# Editing a Minibinder Against a Deinococcus DUF402 Protein

The target is a DUF402 domain-containing protein from Deinococcus, and the sequence used here may represent just one domain of it.

Target sequence: MKKKCFDHRNWHRTTSDEQHIYNLLDGILVDYLAGEVTKPLVVSSCGVQMTVLDSFHRWIHWAPTGAHHALTVQLDAQDRPIQFYIDINHSNAVSEDGLPYGMDLYLDVVALTEGWQVKTAEIIDGDELEEAISQGRVSPELAEFAWMQARNVHALLLNQAFEDLLVVQKHLKDHPRRVFWEATPTA

The site combines strands, loops and helices of the target. Against it sits a 69-residue minibinder with two helices and a leading loop.

Starting binder: RREEEEEEEEETFSELEIFFQSFLESLANLVRVFFEEGGGISEEEVEEAVRKFFRYQMQELEVFLSQAQ

Modelled complex:
Amino acid sequence: MKKKCFDHRNWHRTTSDEQHIYNLLDGILVDYLAGEVTKPLVVSSCGVQMTVLDSFHRWIHWAPTGAHHALTVQLDAQDRPIQFYIDINHSNAVSEDGLPYGMDLYLDVVALTEGWQVKTAEIIDGDELEEAISQGRVSPELAEFAWMQARNVHALLLNQAFEDLLVVQKHLKDHPRRVFWEATPTA
Amino acid sequence: RREEEEEEEEETFSELEIFFQSFLESLANLVRVFFEEGGGISEEEVEEAVRKFFRYQMQELEVFLSQAQ
């Protein structure tokens, strides 16, 4: 297992950013807003290359308490979805500093978006989990559990039934993007 | 295949010890949020959050119970 923290403050790709943590009863939400991005992040998912971080993009992390997955919604500068990215975790936890992190079981599920609908989805990084099994870092039983969680998330995404996306949509409705350069200095 | 930062673990715990550590931490966080945000939280919302939490945890606990024998 490996620790993965949902903290992007002072990311080397950006010249500025803003991050807020929301402690909800049933999970922790991290709302990250990039300022100017000097090194965009380009990924390939489901055979499609896309830029998931560029200037004024927004990432929302949603880590449901006790769940074995955590959602990242990668948004463009207009809060439109680019990709849904789901980590498969042994556990979701909180550091002493209040930062959410996951104990990663290596598998991830990625989805191409059409608005807030899932166009297609793919389970990835199965080779990393196989390597972890061979090195004794994960038991075969826990690895089988990780695959079960990944297949469940994948099926929910394809059926337009992954309700974690509704949590993020509600958050965005309640926390609209501000006109940062005008409003922030005067408030 | 991801673009990320590296956080490394310190010592090895058994998978069962890690399960109990994460269970207790997650439960403590749920309780803390209830007391810190309690003004707007109904009894029904609390019951649903607790029910969901235990549902997730039971899925993993069954792995360890199948190993215990």

At the outset, the binder's first helix lies against target Met1, Leu24, Leu25, His90 and Leu142. Its second helix runs from target Leu25, along the loop from Thr65 to His68, to the helix bearing Glu141, Phe145 and Gln149. Every structure and outcome described here is a computational prediction, and none has been measured. Each step makes one edit to the binder in the best design so far.

1. The predicted affinity conferred by Ser14 to Glu trails that of the best design so far, here the starting binder. Ser14 lies in the loop just before the first helix and has no lasting contact with the target. With glutamate, the complex cannot be modelled reliably, and the contacts do not explain why. One possibility is that serine helps cap the start of the helix, a job glutamate does less well. Ser14 stays.

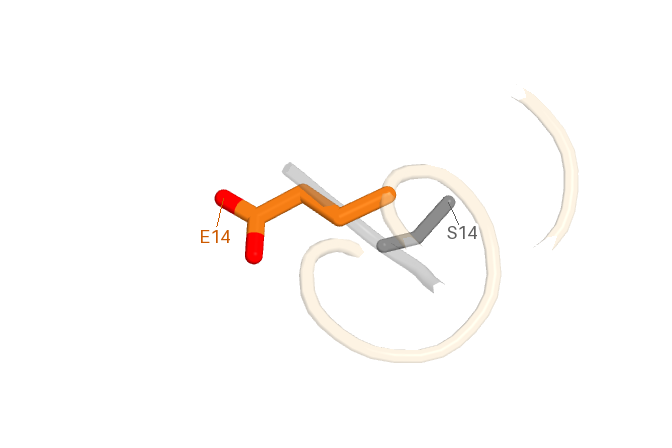
Binder Ser14 to Glu, with the old side chain in gray and the new in orange; target residues, blue in these close-ups, are too distant to appear here. The close-ups each come from a single predicted structure, whose polar contacts are dashed; the discussion ignores those that don't recur across predictions.

2. Ser22 to Val is predicted to be unfavorable for binding. In the first helix, Ser22 only grazes target Ser91, and the valine variant has no dependable binding position. Valine is bulkier, lacks a hydroxyl and branches close to the backbone, so it may crowd this polar spot or sit poorly in the helix. The edit is dropped.

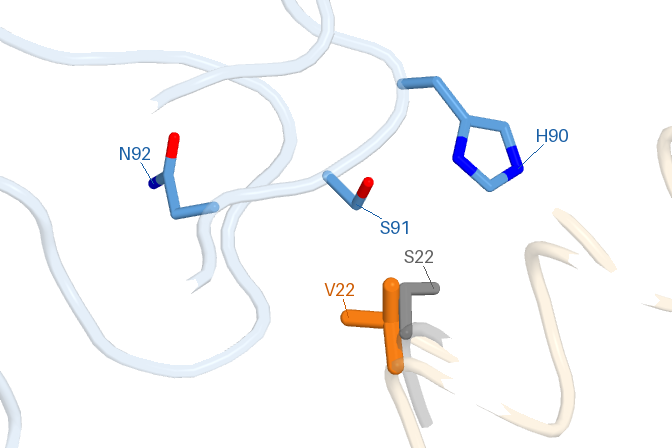
Binder Ser22 to Val, beside target His90, Ser91 and Asn92.

3. Val33 to Leu is expected to leave the binder about as potent at binding the target as the best design so far. Val33, in the first helix, rests against target Leu24 and Leu25, whereas the longer leucine meets target Asn23 instead. One contact seems to be traded for another of similar worth. Val33 is retained.

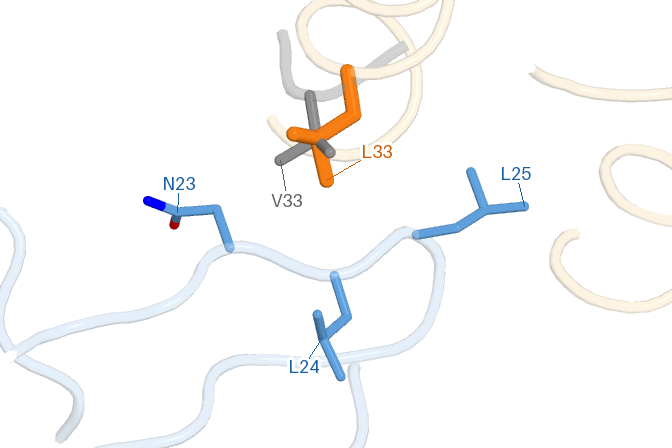
Binder Val33 to Leu, with target Asn23, Leu24 and Leu25.

4. With Gln59 to Met, modelled affinity for the target worsens. Gln59 reaches from the second helix to form a hydrogen bond with target Gln149. Methionine is similar in length but has no amide to pair with that residue, and the variant's placement becomes uncertain. The polar pairing probably helps locate this part of the helix, and Gln59 stays.

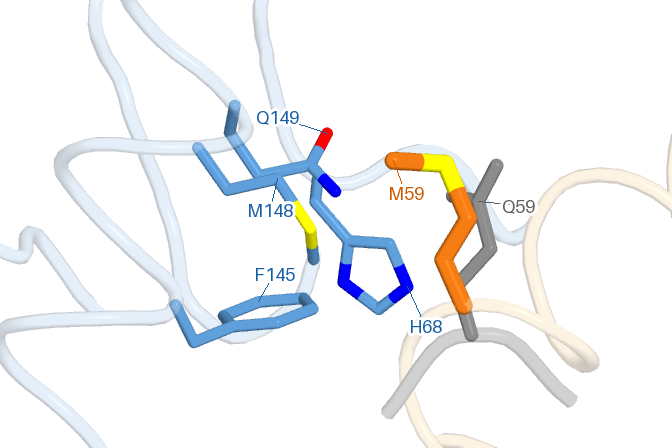
Binder Gln59 to Met, near target His68, Phe145, Met148 and Gln149.

5. For Glu15 to Leu, the computed result is weaker binding to the target. At the start of the first helix, Glu15 hydrogen-bonds to both the side chain and the backbone of target Ser139 and lies against target Leu142. No reliable complex emerges with leucine. Its bulky, wholly nonpolar side chain may be an awkward neighbor for the polar groups of Ser139. The edit is not kept.

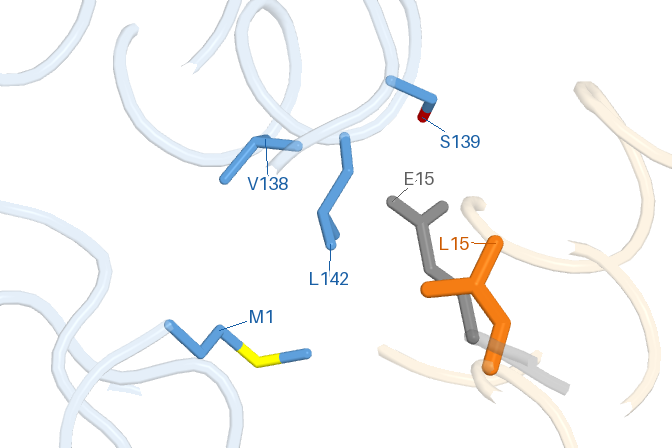
Binder Glu15 to Leu, with the variant laid onto the earlier design's pose beside target Met1, Val138, Ser139 and Leu142.

6. In predicted binding, Gln57 to Thr makes the binder inferior to the best design so far. Gln57, in the second helix, forms a hydrogen bond to the backbone of target Gly66. The threonine variant cannot be positioned on the target with any certainty. Threonine is polar too, but it is likely too short to span the gap, and it is a poorer helix former. Gln57 remains.

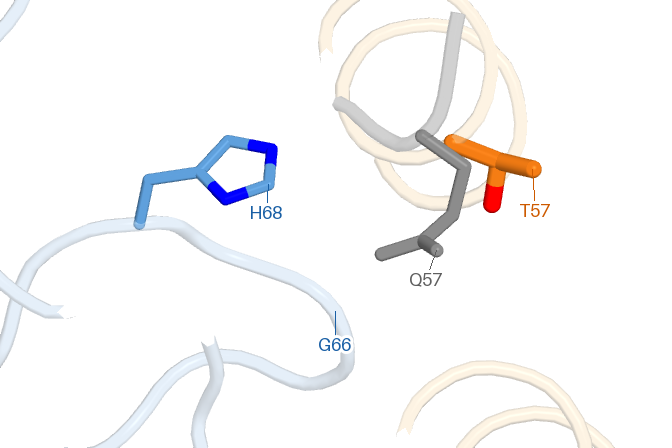
Binder Gln57 to Thr, with target Gly66 and His68.

7. The predicted affinity conferred by Val46 to Ala roughly equals that of the best design so far. This second-helix position only brushes target Leu25, whichever residue it holds. Trimming so marginal a contact apparently costs little and gains nothing, so the starting sequence still stands.

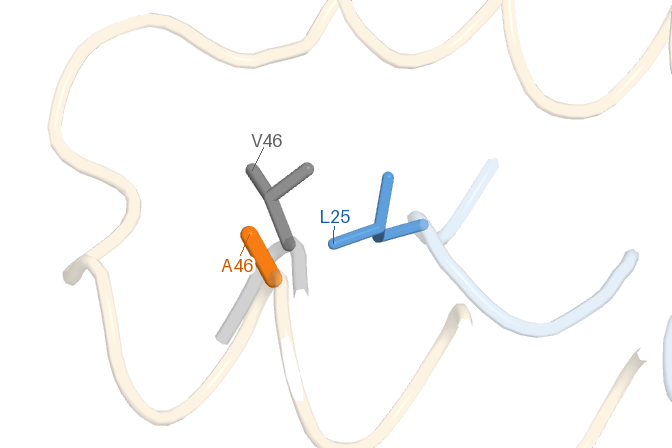
Binder Val46 to Ala, next to target Leu25.

8. Leu30 to Met is predicted to be favorable for binding. Leu30, in the first helix, sits against target Leu25, while methionine reaches target Thr65. The binder also shifts on the target, and binder Asn29 gains a hydrogen bond to target Asn23. The flexible, unbranched methionine may let the helix settle more comfortably, so the benefit need not come from its own contact alone. Met30 is carried forward into a new best design so far.

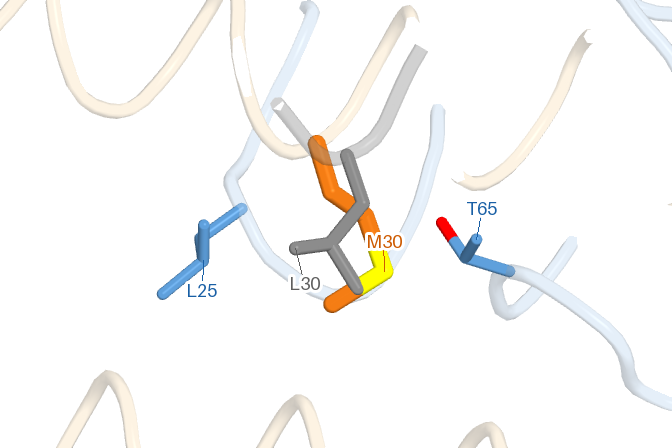
Binder Leu30 to Met, with target Leu25 and Thr65.

9. Gln67 to Ala is expected to leave the binder about equally potent at binding the target. Near the end of the second helix, Gln67 leans on target Glu141, which alanine scarcely reaches. This contact at the rim of the interface seems to contribute little. With no gain from the edit, Gln67 stays.

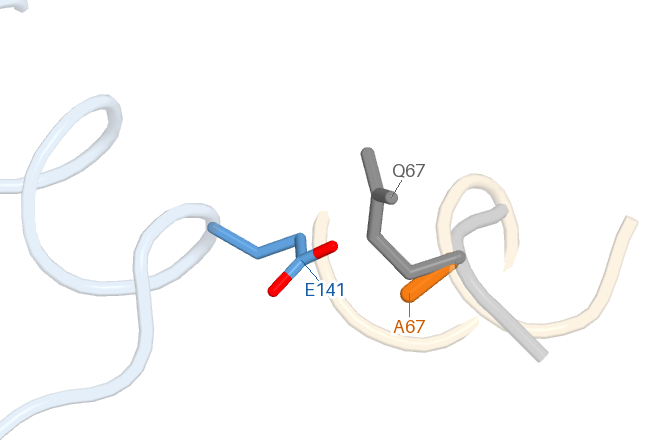
Binder Gln67 to Ala, beside target Glu141.

10. With Glu60 to Asp, modelled affinity for the target worsens sharply. Glu60, in the second helix, nestles among target His68, His90 and Phe145 and hydrogen-bonds to His90. The aspartate variant yields no trustworthy complex. Aspartate keeps the charge but has one methylene fewer, so it probably offers these rings less nonpolar surface while holding its carboxylate where it is poorly satisfied. The edit is discarded.

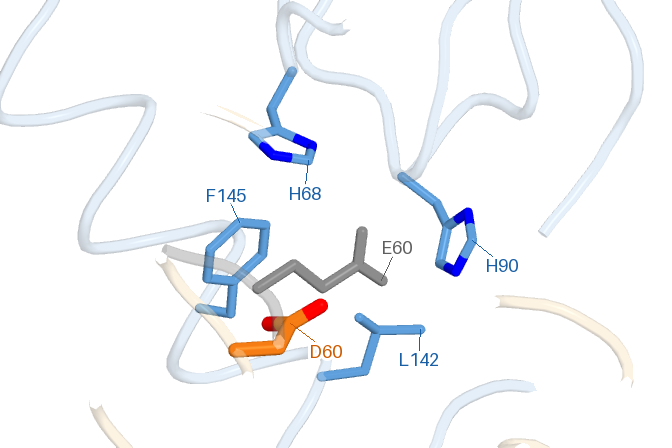
Binder Glu60 to Asp, with the variant laid onto the earlier design's pose among target His68, His90, Leu142 and Phe145.

11. For Glu15 to Thr, the computed result is essentially unaltered binding to the target. Glu15 here lies against target Met1 and Leu142 and bonds to Ser139, whereas threonine keeps no consistent contact. The binder shifts: its Lys52 comes against target Asp26, while its Ser26 and Asn29 lose hydrogen bonds to the backbone of target Asn92 and to target Asn23, respectively. The bonds to Ser139 thus appear dispensable. A small polar residue may be tolerated where the bulkier leucine was not, although step 5 predates Met30. Glu15 is retained.

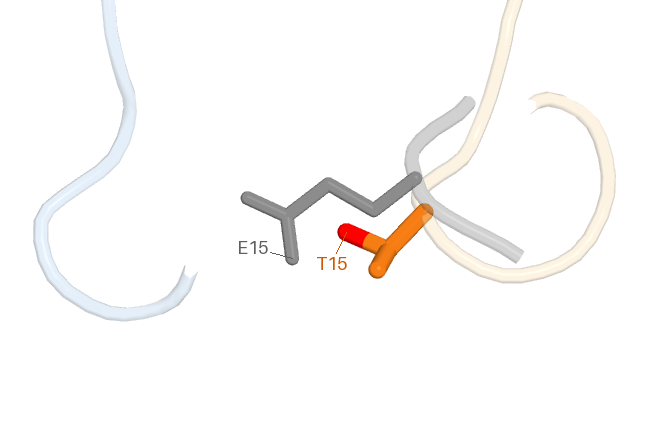
Binder Glu15 to Thr, with the old binder laid onto the new pose and no target residue near enough to be drawn.

12. In predicted binding, Glu60 to Leu makes the binder far superior to the best design so far. Leucine fits against the same target His68, His90 and Phe145, giving up the hydrogen bond to His90. In the binder's leading loop, Glu3 gains contact with target Val43, and Glu8 meets target Lys2 and forms a salt bridge with it. Leucine and aspartate have similar shapes but opposite outcomes here, which suggests that this ring-lined pocket prefers nonpolar surface to a sheltered charge. Leu60 joins Met30 in the best design so far.

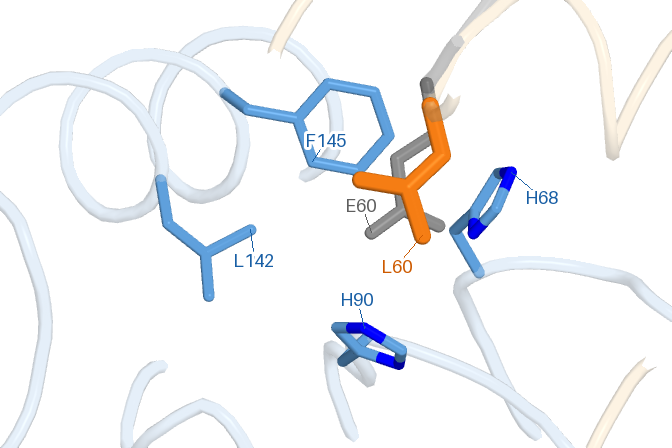
Binder Glu60 to Leu, among target His68, His90, Leu142 and Phe145.

13. The predicted affinity conferred by Glu11 to Val about matches that of the best design so far. Glu11, in the leading loop, rests on target Met1 and Met103, and its backbone hydrogen-bonds to that of Met1. Valine touches both methionines and adds target Lys2, but the backbone bond disappears, as does the contact between binder Glu3 and target Val43. Gains and losses seem to cancel, and Glu11 stays.

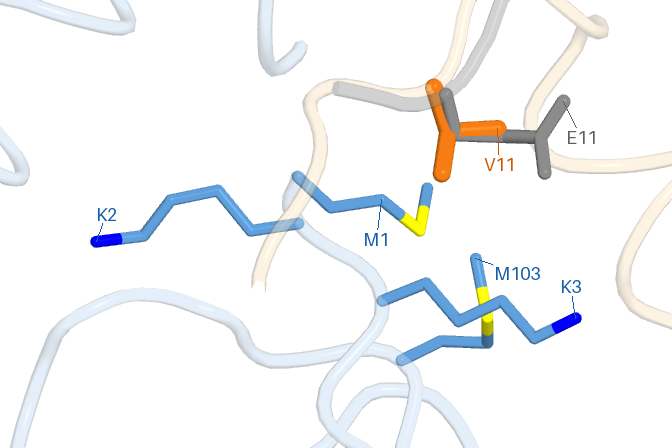
Binder Glu11 to Val, with target Met1, Lys2, Lys3 and Met103.

14. Glu45 to Ile is predicted to be neutral for binding. Both residues at this second-helix position make only glancing contact with target Leu25. A hydrophobic side chain presumably helps little when it is not placed to bury its surface. The edit is not adopted.

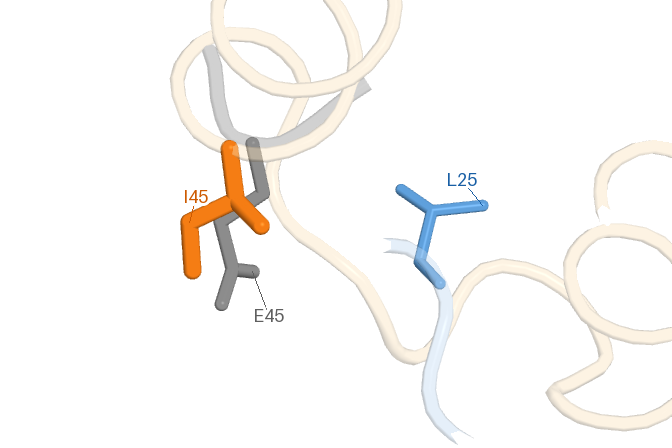
Binder Glu45 to Ile, near target Leu25.

15. Asn29 to Arg is expected to render the binder more potent at binding the target than the best design so far. Asn29, in the first helix, hydrogen-bonds to target Asn23 and touches target Val94. Arginine keeps the bond to Asn23, adds bonds to target Thr65 and the backbone of Leu24 and Leu25, and lies against target Ile28. Its long arm and donor-rich tip seem well suited to this cluster of oxygen atoms. Binder Met30 and Tyr56 also gain contact with target Leu25 and His69, respectively. These gains apparently outweigh the hydrogen bonds lost from binder Glu25 to target Tyr101, binder Ser26 to the backbone of target Asn92, and binder Gln67 to target Ser139. Arg29 is kept.

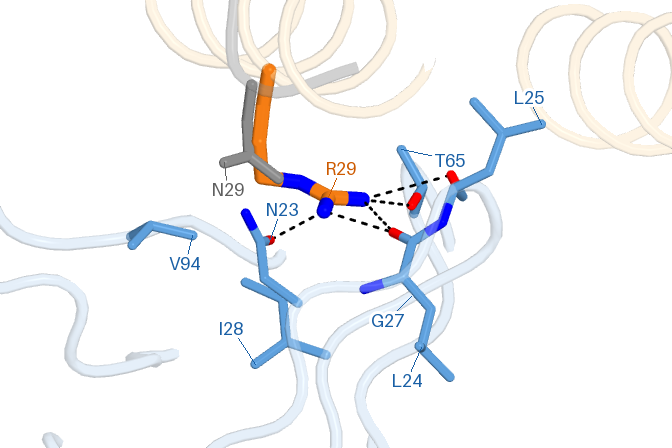
Binder Asn29 to Arg, with target Asn23, Leu24, Leu25, Gly27, Ile28, Thr65 and Val94.

The best design overall carries Leu30 to Met, Glu60 to Leu and Asn29 to Arg. It is predicted to bind far better than the starting binder, and its interface is modelled with confidence.

Final binder: RREEEEEEEEETFSELEIFFQSFLESLARMVRVFFEEGGGISEEEVEEAVRKFFRYQMQLLEVFLSQAQ

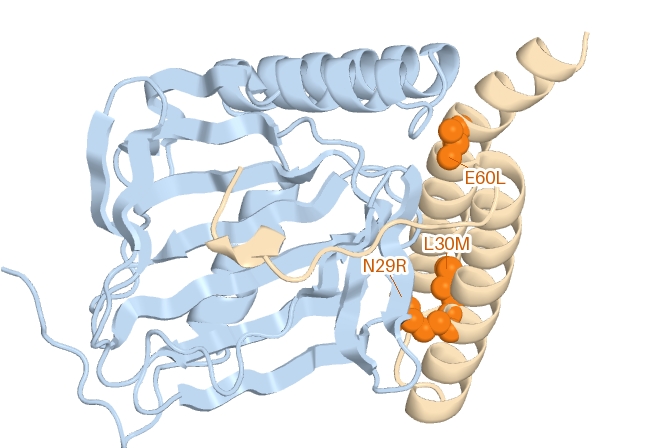
The whole final complex, with the target in pale blue, the binder in pale orange and the side chains that differ from the start as orange spheres.

For this target, the predictions most strongly favor a nonpolar residue, leucine, at binder position 60, against target His68, His90 and Phe145. They favor a long hydrogen-bond donor, arginine, at position 29, reaching target Asn23, Thr65 and the backbone of Leu24 and Leu25. Beside it, they favor flexible, hydrophobic methionine at position 30, between target Leu25 and Thr65. Glutamines at positions 57 and 59 supply the length and polarity to meet the target's Gly66 backbone and Gln149. Binder Ile18, Phe53, Tyr56 and Val63 also line the modelled interface, though no step tests them.

The predictions disfavor an acidic residue at position 60, especially aspartate, along with threonine at 57 and methionine at 59. They also disfavor leucine at 15, where polar glutamate or threonine is tolerated, and they prefer serine to glutamate at 14 and to valine at 22. The edits tried at binder positions 11, 33, 45, 46 and 67 make little predicted difference.